Side-chain replacements in a minibinder against a tRNA methyltransferase

The target was tRNA(Phe) 7-((3-amino-3-carboxypropyl)-4-demethylwyosine(37)-N(4))-methyltransferase from the DPANN group.

Target sequence: MKKDKSPQGFIDEDIKHLLDLINSAGGYETTSSCSGRITLLNRQGKKETEWLFKSHYAVKASEVWDALQKTEGKVWFMQEPVIIHVRCDSIEKAETLLEIARAVGMKHSGIVTLGNEPVLEIRGSERVETIVEKSAVSREYVEMLVAEANEKLLRTKEKVKKLEDAVKSMEKA

Starting binder sequence: QTYRLRARFDSDGYLYVEFKEEDDDGYYRRKFKITLSQLEELVRYYRRSSRSTRVAILFDQLIKHFGFKDAEDVLDYFRRNR

The predicted pose of the binder on its target:
Amino acid sequence: MKKDKSPQGFIDEDIKHLLDLINSAGGYETTSSCSGRITLLNRQGKKETEWLFKSHYAVKASEVWDALQKTEGKVWFMQEPVIIHVRCDSIEKAETLLEIARAVGMKHSGIVTLGNEPVLEIRGSERVETIVEKSAVSREYVEMLVAEANEKLLRTKEKVKKLEDAVKSMEKA
Amino acid sequence: QTYRLRARFDSDGYLYVEFKEEDDDGYYRRKFKITLSQLEELVRYYRRSSRSTRVAILFDQLIKHFGFKDAEDVLDYFRRNR
Repeated sequence: MKKDKSPQGFIDEDIKHLLDLINSAGGYETTSSCSGRITLLNRQGKKETEWLFKSHYAVKASEVWDALQKTEGKVWFMQEPVIIHVRCDSIEKAETLLEIARAVGMKHSGIVTLGNEPVLEIRGSERVETIVEKSAVSREYVEMLVAEANEKLLRTKEKVKKLEDAVKSMEKA
Repeated sequence: QTYRLRARFDSDGYLYVEFKEEDDDGYYRRKFKITLSQLEELVRYYRRSSRSTRVAILFDQLIKHFGFKDAEDVLDYFRRNR
């Protein structure tokens, strides 16, 4: 198995089992992955990004609130979907895994590179992306936002587990 | 669920395809830069595939976009205009 090209260079433990199943199914190689996350970003210019908060798990609103209070200016609150890139040995292999991914609810999945070794993107549909500023939002608003993001992250993890089960069934067929 | 496609052959020798899917959560766009060899393989897949696969649907839309009768016409056009 080749090294995952995620930003951290390491496979997120939360999706490692899924990646192992895909890589063992024959005709697939995962090339990058992210298990989904909740982040708070401060962007002051085009390339000036500061990571204030990042979690691959449900978070407490107080943690997000406290991080927000320590910054100035425009801040982005994001809950991001699971994203996995898979190199496939054939278009047939890519379509097979694509149909499985979409069937378990990862409907935004698709083939992103065509050819004799196509690349499939498995992509969840749960996301939140909004601007927050500490002077413009209440603690109560942040509590609602975090609760929604946590629910979406949970649904993402449930779909990952369904995909694990479906890939196992694909191997035994 | 709906599909839309735009495509063009360019003087650089590539077929550029933008394929859009729309569902309850919005729409998602996929862009391809396709060489002749990739198109030949796509045609081979299309000939043997179920017309319900996503790649077959993309190729059906491609044929329709150019107003051609079949997949061979898309290949012939690419070859003549490359």

All structures and binding outcomes reported here were computed, and none was measured experimentally.

(1) The binder replacements E41D, Y45F and R48A were together predicted to weaken binding relative to the starting design, which served as the reference until a variant surpassed it. In the binder's first helix, E41 had rested against target N116, Y45 against target I91 and E92, and R48 had formed a salt bridge with target E92. The variant could not be placed reliably on the target. Removal of the charge pair may have contributed, but its effect was not isolated.

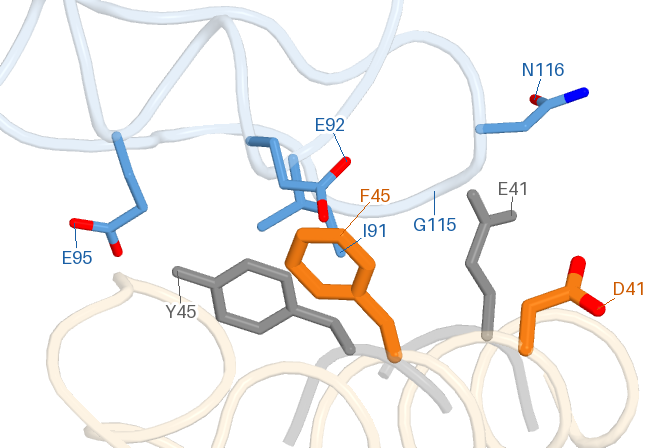
Y45F and E41D overlaid on the reference pose, with old side chains in gray, new ones in orange, and target I91, E92, E95, G115 and N116 in blue. Dashes in these pictures mark polar contacts in a single prediction; only those that persist from model to model count as bonds in the text.

(2) The L42Y variant was inferior by the score. Binder L42, also in the first helix, had only grazed target I91, and no dependable binding mode emerged with tyrosine. The larger, more rigid ring may have been difficult to accommodate there.

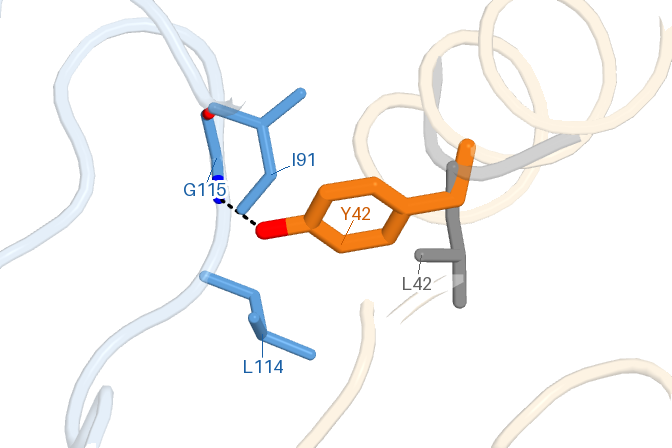
L42Y beside target I91, L114 and G115.

(3) R30L was predicted to destabilize the complex. From the binder's third strand, R30 had hydrogen-bonded to the backbone of target H108 and lain against target G110. A leucine side chain cannot donate such a bond, which plausibly accounted for the loss, although the variant's own contacts were unresolved.

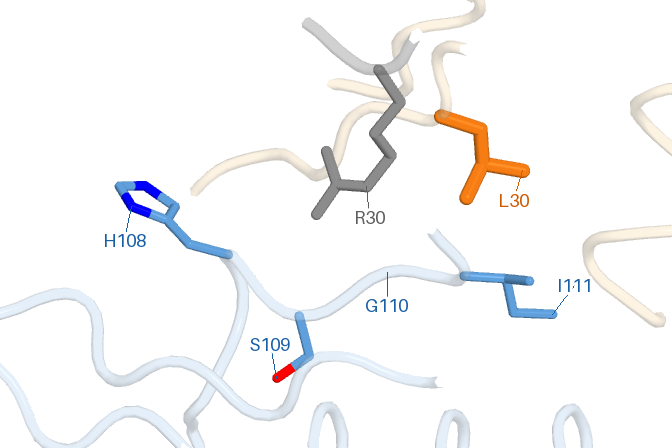
R30L with target H108, S109, G110 and I111.

(4) With R30G, predicted binding was probably weaker. Glycine left no side chain to reach target H108 or G110, and it generally supports strands poorly. Either effect could have mattered, but the modelled complex was too uncertain to distinguish them.

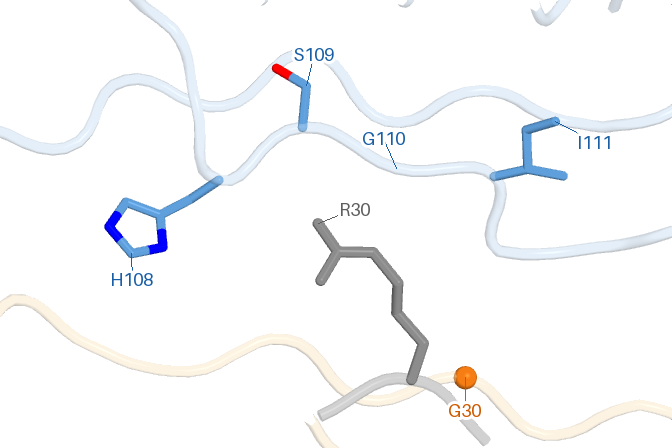
R30G with target H108, S109, G110 and I111.

(5) Q1E was predicted to be deleterious. The binder's N-terminal glutamine had made only marginal contact with target R102. Glutamate might have been expected to attract that arginine, yet the variant had no well-defined placement, and the contacts did not explain the result.

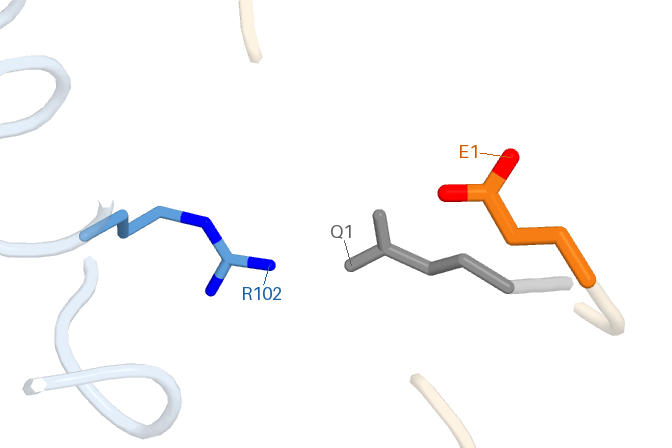
Q1E near target R102.

(6) The F32Y variant was predicted to bind far better and became the reference. In the binder's third strand, F32 had packed against target V112 and L114. Tyrosine preserved both contacts, added packing against target I111 and formed a hydrogen bond to that residue's backbone. The gain was most simply attributed to the added hydroxyl, which could fix the ring to a target strand while the ring still covered nonpolar surface.

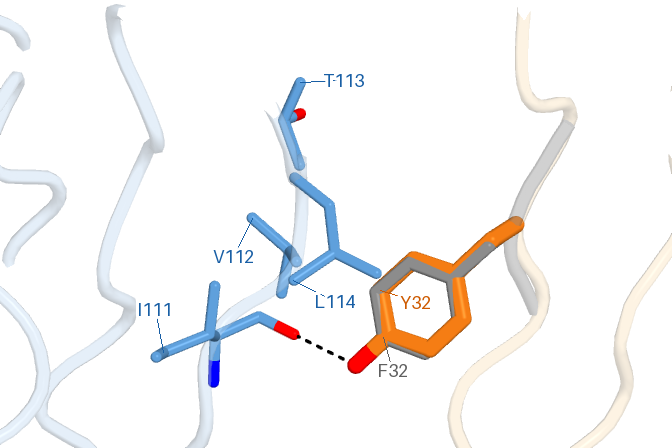
F32Y alongside target I111, V112, T113 and L114.

(7) Combining Y32F, T53S and R54E made predicted binding much weaker. Binder F32 still lay against target I111, V112 and L114 but lacked the backbone hydrogen bond, and S53, in a binder loop, scarcely reached target E95, which threonine had packed against. In the second helix, E54 turned a like-charge approach to target R102 into a salt bridge, but the position's backbone bond to target E95 disappeared, as did the contact of binder V55 with target I91. New hydrogen bonds from binder D23 and Y28 did not compensate. Given variant 6, the reversion at position 32 probably contributed.

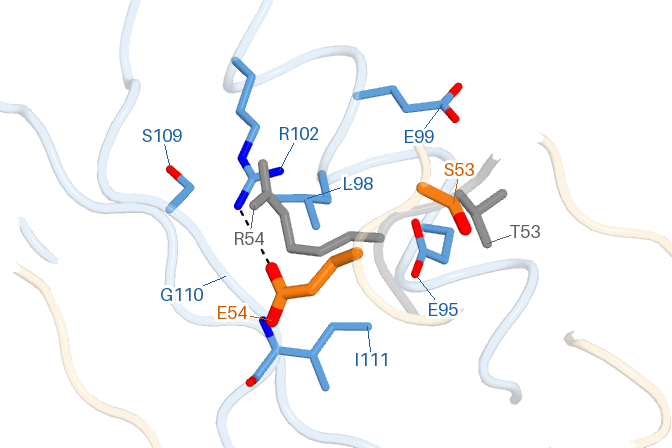
R54E and T53S among target residues including E95, L98 and R102.

(8) By the score, I34L was inferior to the reference. At this third-strand position, leucine packed against target L114, which isoleucine had only brushed. Binder L42 also gained contact with that residue, whereas binder Q38 and V55 lost their packing on it and E41 lost target G115. The replacement appeared to redistribute packing around the target loop at a net cost.

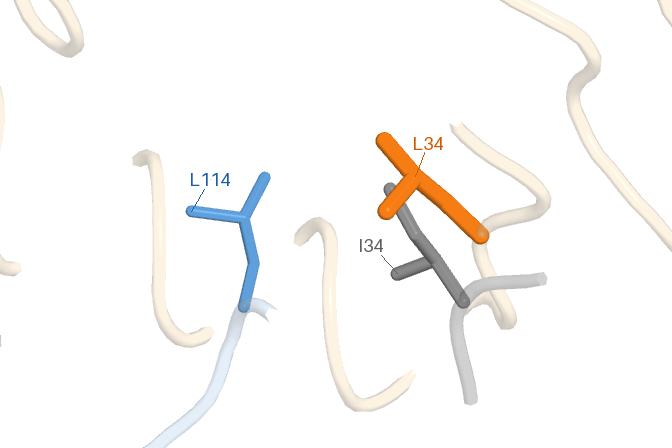
I34L next to target L114.

(9) Y28R was predicted to be strongly deleterious. In the reference, third-strand Y28 lay against target G110, whereas arginine lay against target H108. Binder Q38 lost both its hydrogen bond and its packing with target L114, and E41 lost target G115, although Y45 gained target E95. These changes in the first helix suggested that the aromatic residue helped set the orientation of the whole binder.

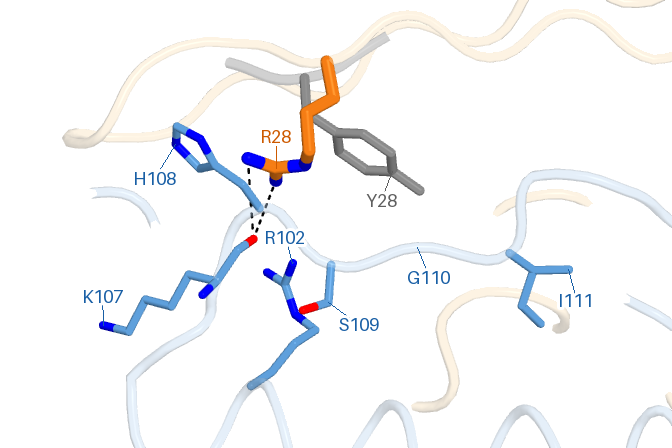
Y28R with target R102 and the segment from K107 to I111.

(10) E41D alone was predicted to bind worse. Binder E41 had packed against target G115 and N116, but aspartate only skimmed these residues and target I91. Packing on target L114 also shifted from binder Q38 and V55 to L42. Because the charge was unchanged, shorter reach was the likely cause.

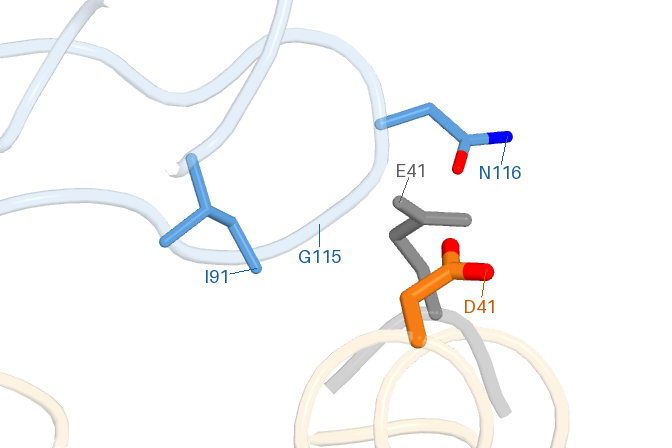
E41D near target I91, G115 and N116.

(11) The variant carrying E18A, Y28V and R30N was far inferior by the score. Binder E18, in the second strand, had no persistent target contact, while Y28 had touched target G110. In this reference, R30 bonded to the backbone of target H108, packed against target V112 and formed a salt bridge with target E121. No reliable complex was obtained, possibly because valine and asparagine were too short to sustain these interactions.

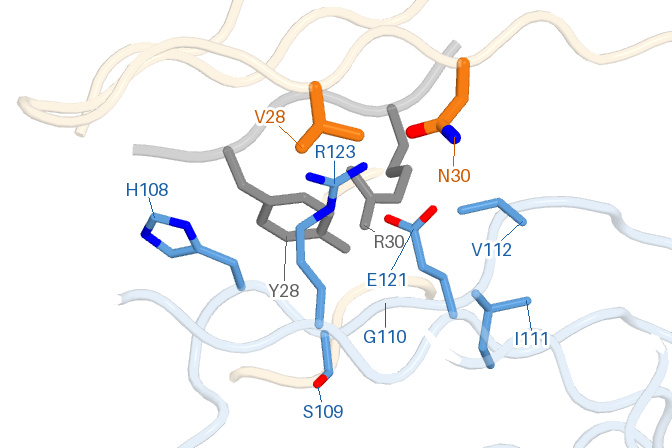
R30N and Y28V among target residues including H108, G110, V112, E121 and R123.

(12) L42V was predicted to stabilize the complex and was carried forward with F32Y in the new reference. Binder L42 had made only glancing contact with target I91 and L114, whereas valine packed against target L114. Together with the tyrosine result in variant 2, this suggested that a compact nonpolar side chain let the first helix sit more favorably against the target loop.

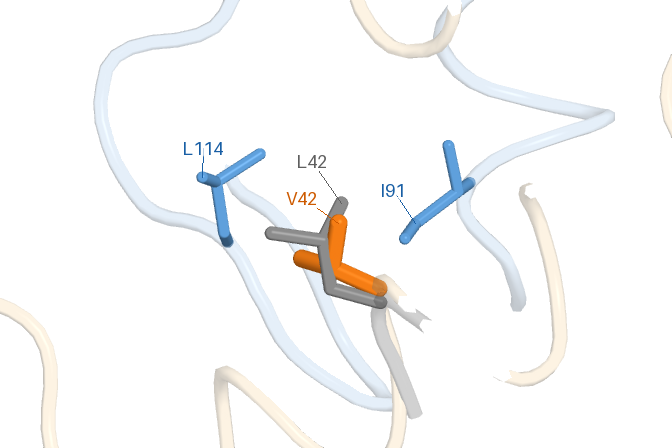
L42V with target I91 and L114.

(13) L58M was predicted to be neutral and was not retained. In the binder's second helix, L58 had no consistent target contact, and methionine reached target L114 only marginally. Binder I34 gained packing on that residue while V55 lost it, an exchange that may have cancelled out.

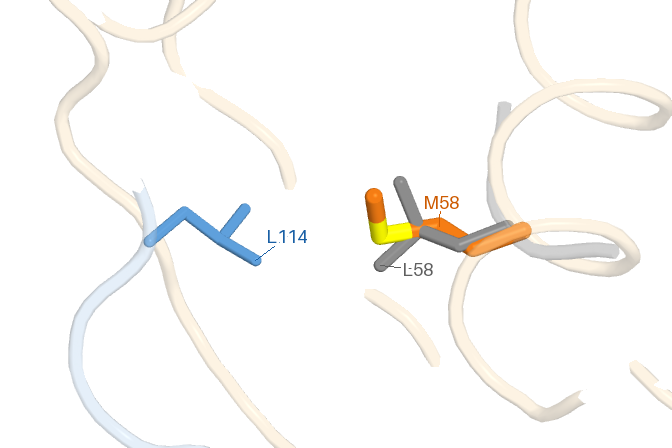
L58M near target L114.

(14) Predicted binding was far weaker with Y32D. Binder Y32 had covered target I111, V112 and L114 and bonded to the I111 backbone, and the variant had no credible bound arrangement. Aspartate presumably lacked the reach for that bond and brought a charge to a surface suited to an aromatic ring.

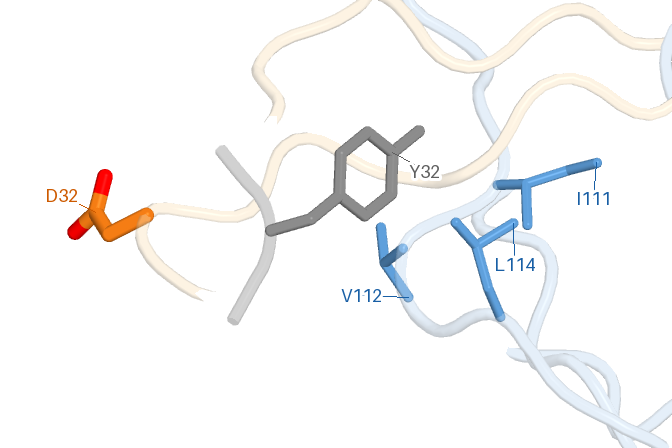
Y32D overlaid on the reference pose, with target I111, V112 and L114.

(15) E41Q, R48L and R54E were jointly predicted to destabilize the complex severely. Binder E41 had contacted target G115 and N116, R48 had paired with target E92, and R54 had lain against target L98 and R102 while its backbone bonded to target E95. The variant's placement was uncertain. As in variant 7, an acidic residue offered to target R102 did not rescue the combination, but no single replacement could be blamed.

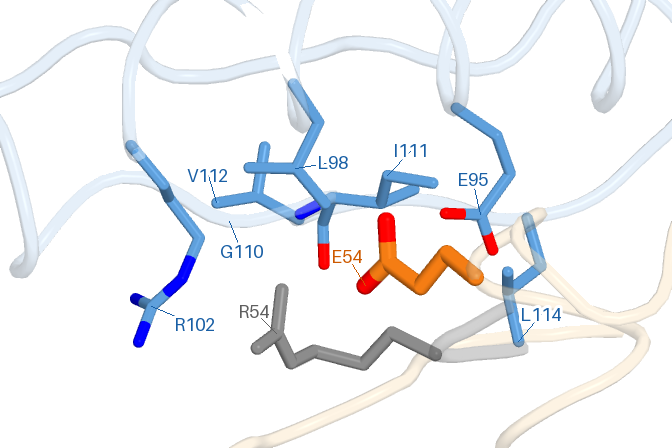
R54E overlaid on the reference pose, with target residues including E95, L98 and R102.

(16) The E41I variant was predicted to bind much worse. Binder E41 had rested on target G115 and N116, and no trustworthy contacts could be assigned to isoleucine. Its branched bulk may have fitted this loop poorly, but the cause remained unresolved.

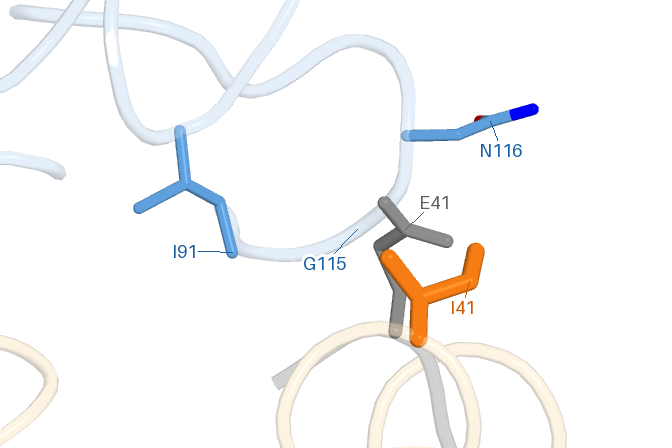
E41I overlaid on the reference pose, with target I91, G115 and N116.

(17) V42D was predicted to be highly deleterious. Binder V42 had packed against target L114, and the variant lacked a well-defined binding mode. Since aspartate is similar to valine in size, the likely penalty was that of placing a charge against a hydrophobic side chain.

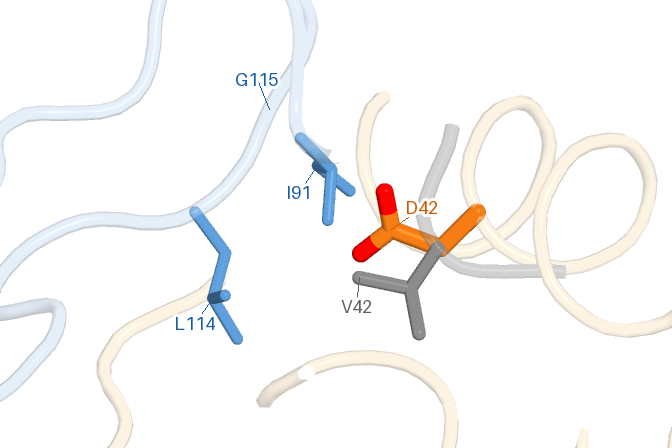
V42D overlaid on the reference pose, with target I91, L114 and G115.

(18) The combination of E41V, R54W and Y77E was superior by the score and became the reference. Binder W54 kept the backbone bond to target E95 and the packing on target L98, added target G110 and I111, and removed this position's like-charge approach to target R102. Binder V41 preserved the contacts with target G115 and N116, and position 77, in the third helix, had no lasting target contact before or after. Elsewhere, binder Y28 gained a hydrogen bond and packing with target R123, R30 came near the like-charged target R102, and V55 lost target L114. The broad tryptophan ring was a plausible source of the gain, but none of these replacements was tested alone.

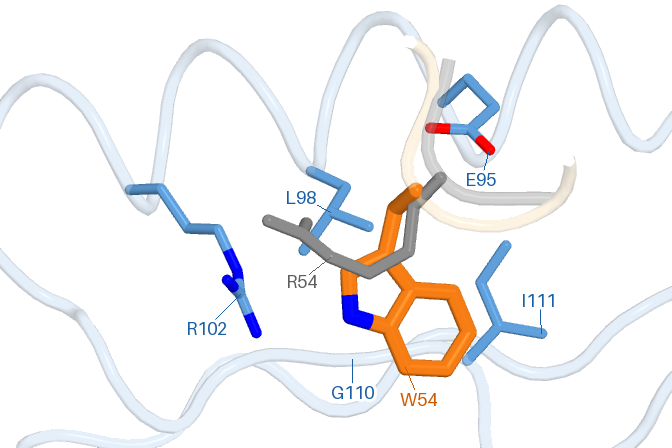
R54W with target E95, L98, R102, G110 and I111.

The best design overall was variant 18, which carried F32Y, E41V, L42V, R54W and Y77E. It was predicted to bind far better than the starting design, and its interface was modelled with confidence.

Final binder sequence: QTYRLRARFDSDGYLYVEFKEEDDDGYYRRKYKITLSQLEVVVRYYRRSSRSTWVAILFDQLIKHFGFKDAEDVLDEFRRNR

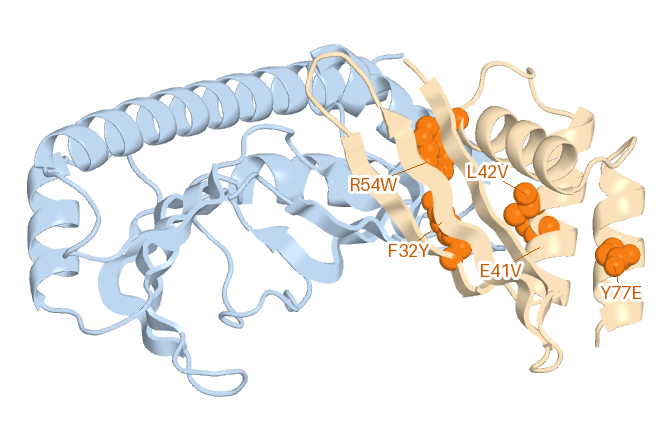
The whole final complex, with the target in pale blue, the binder in pale orange and the side chains that differ from the start as orange spheres.

Overall, the predictions favored a binder that covered the nonpolar target residues I111, V112 and L114 while hydrogen-bonding to the nearby backbone. The clearest preferences were tyrosine at binder position 32, which supplied both a ring and a hydroxyl, and a compact hydrophobic residue at position 42. Binder R30 and Q38 bonded to the backbone at target H108 and L114, respectively. R30 also paired with target E121, and Y28 engaged target H108 and R123.

Along the target helix, the favored design placed binder Y45 and V55 against target I91, paired R48 with target E92, and bonded the backbone of positions 54 and 55 to target E95. Tryptophan at binder position 54 spanned target L98, G110 and I111. These features were supported only by modelled contacts or combined replacements. Binder position 41 reached target G115 and N116 as either glutamate or valine, but aspartate and isoleucine were disfavored, so no simple rule of polarity applied.

The predictions argued against aspartate at binder positions 32 and 42, tyrosine at 42, leucine at 34, arginine at 28 and shorter substitutes for R30. They also disfavored variants that gained a local contact or salt bridge while giving up backbone hydrogen bonds.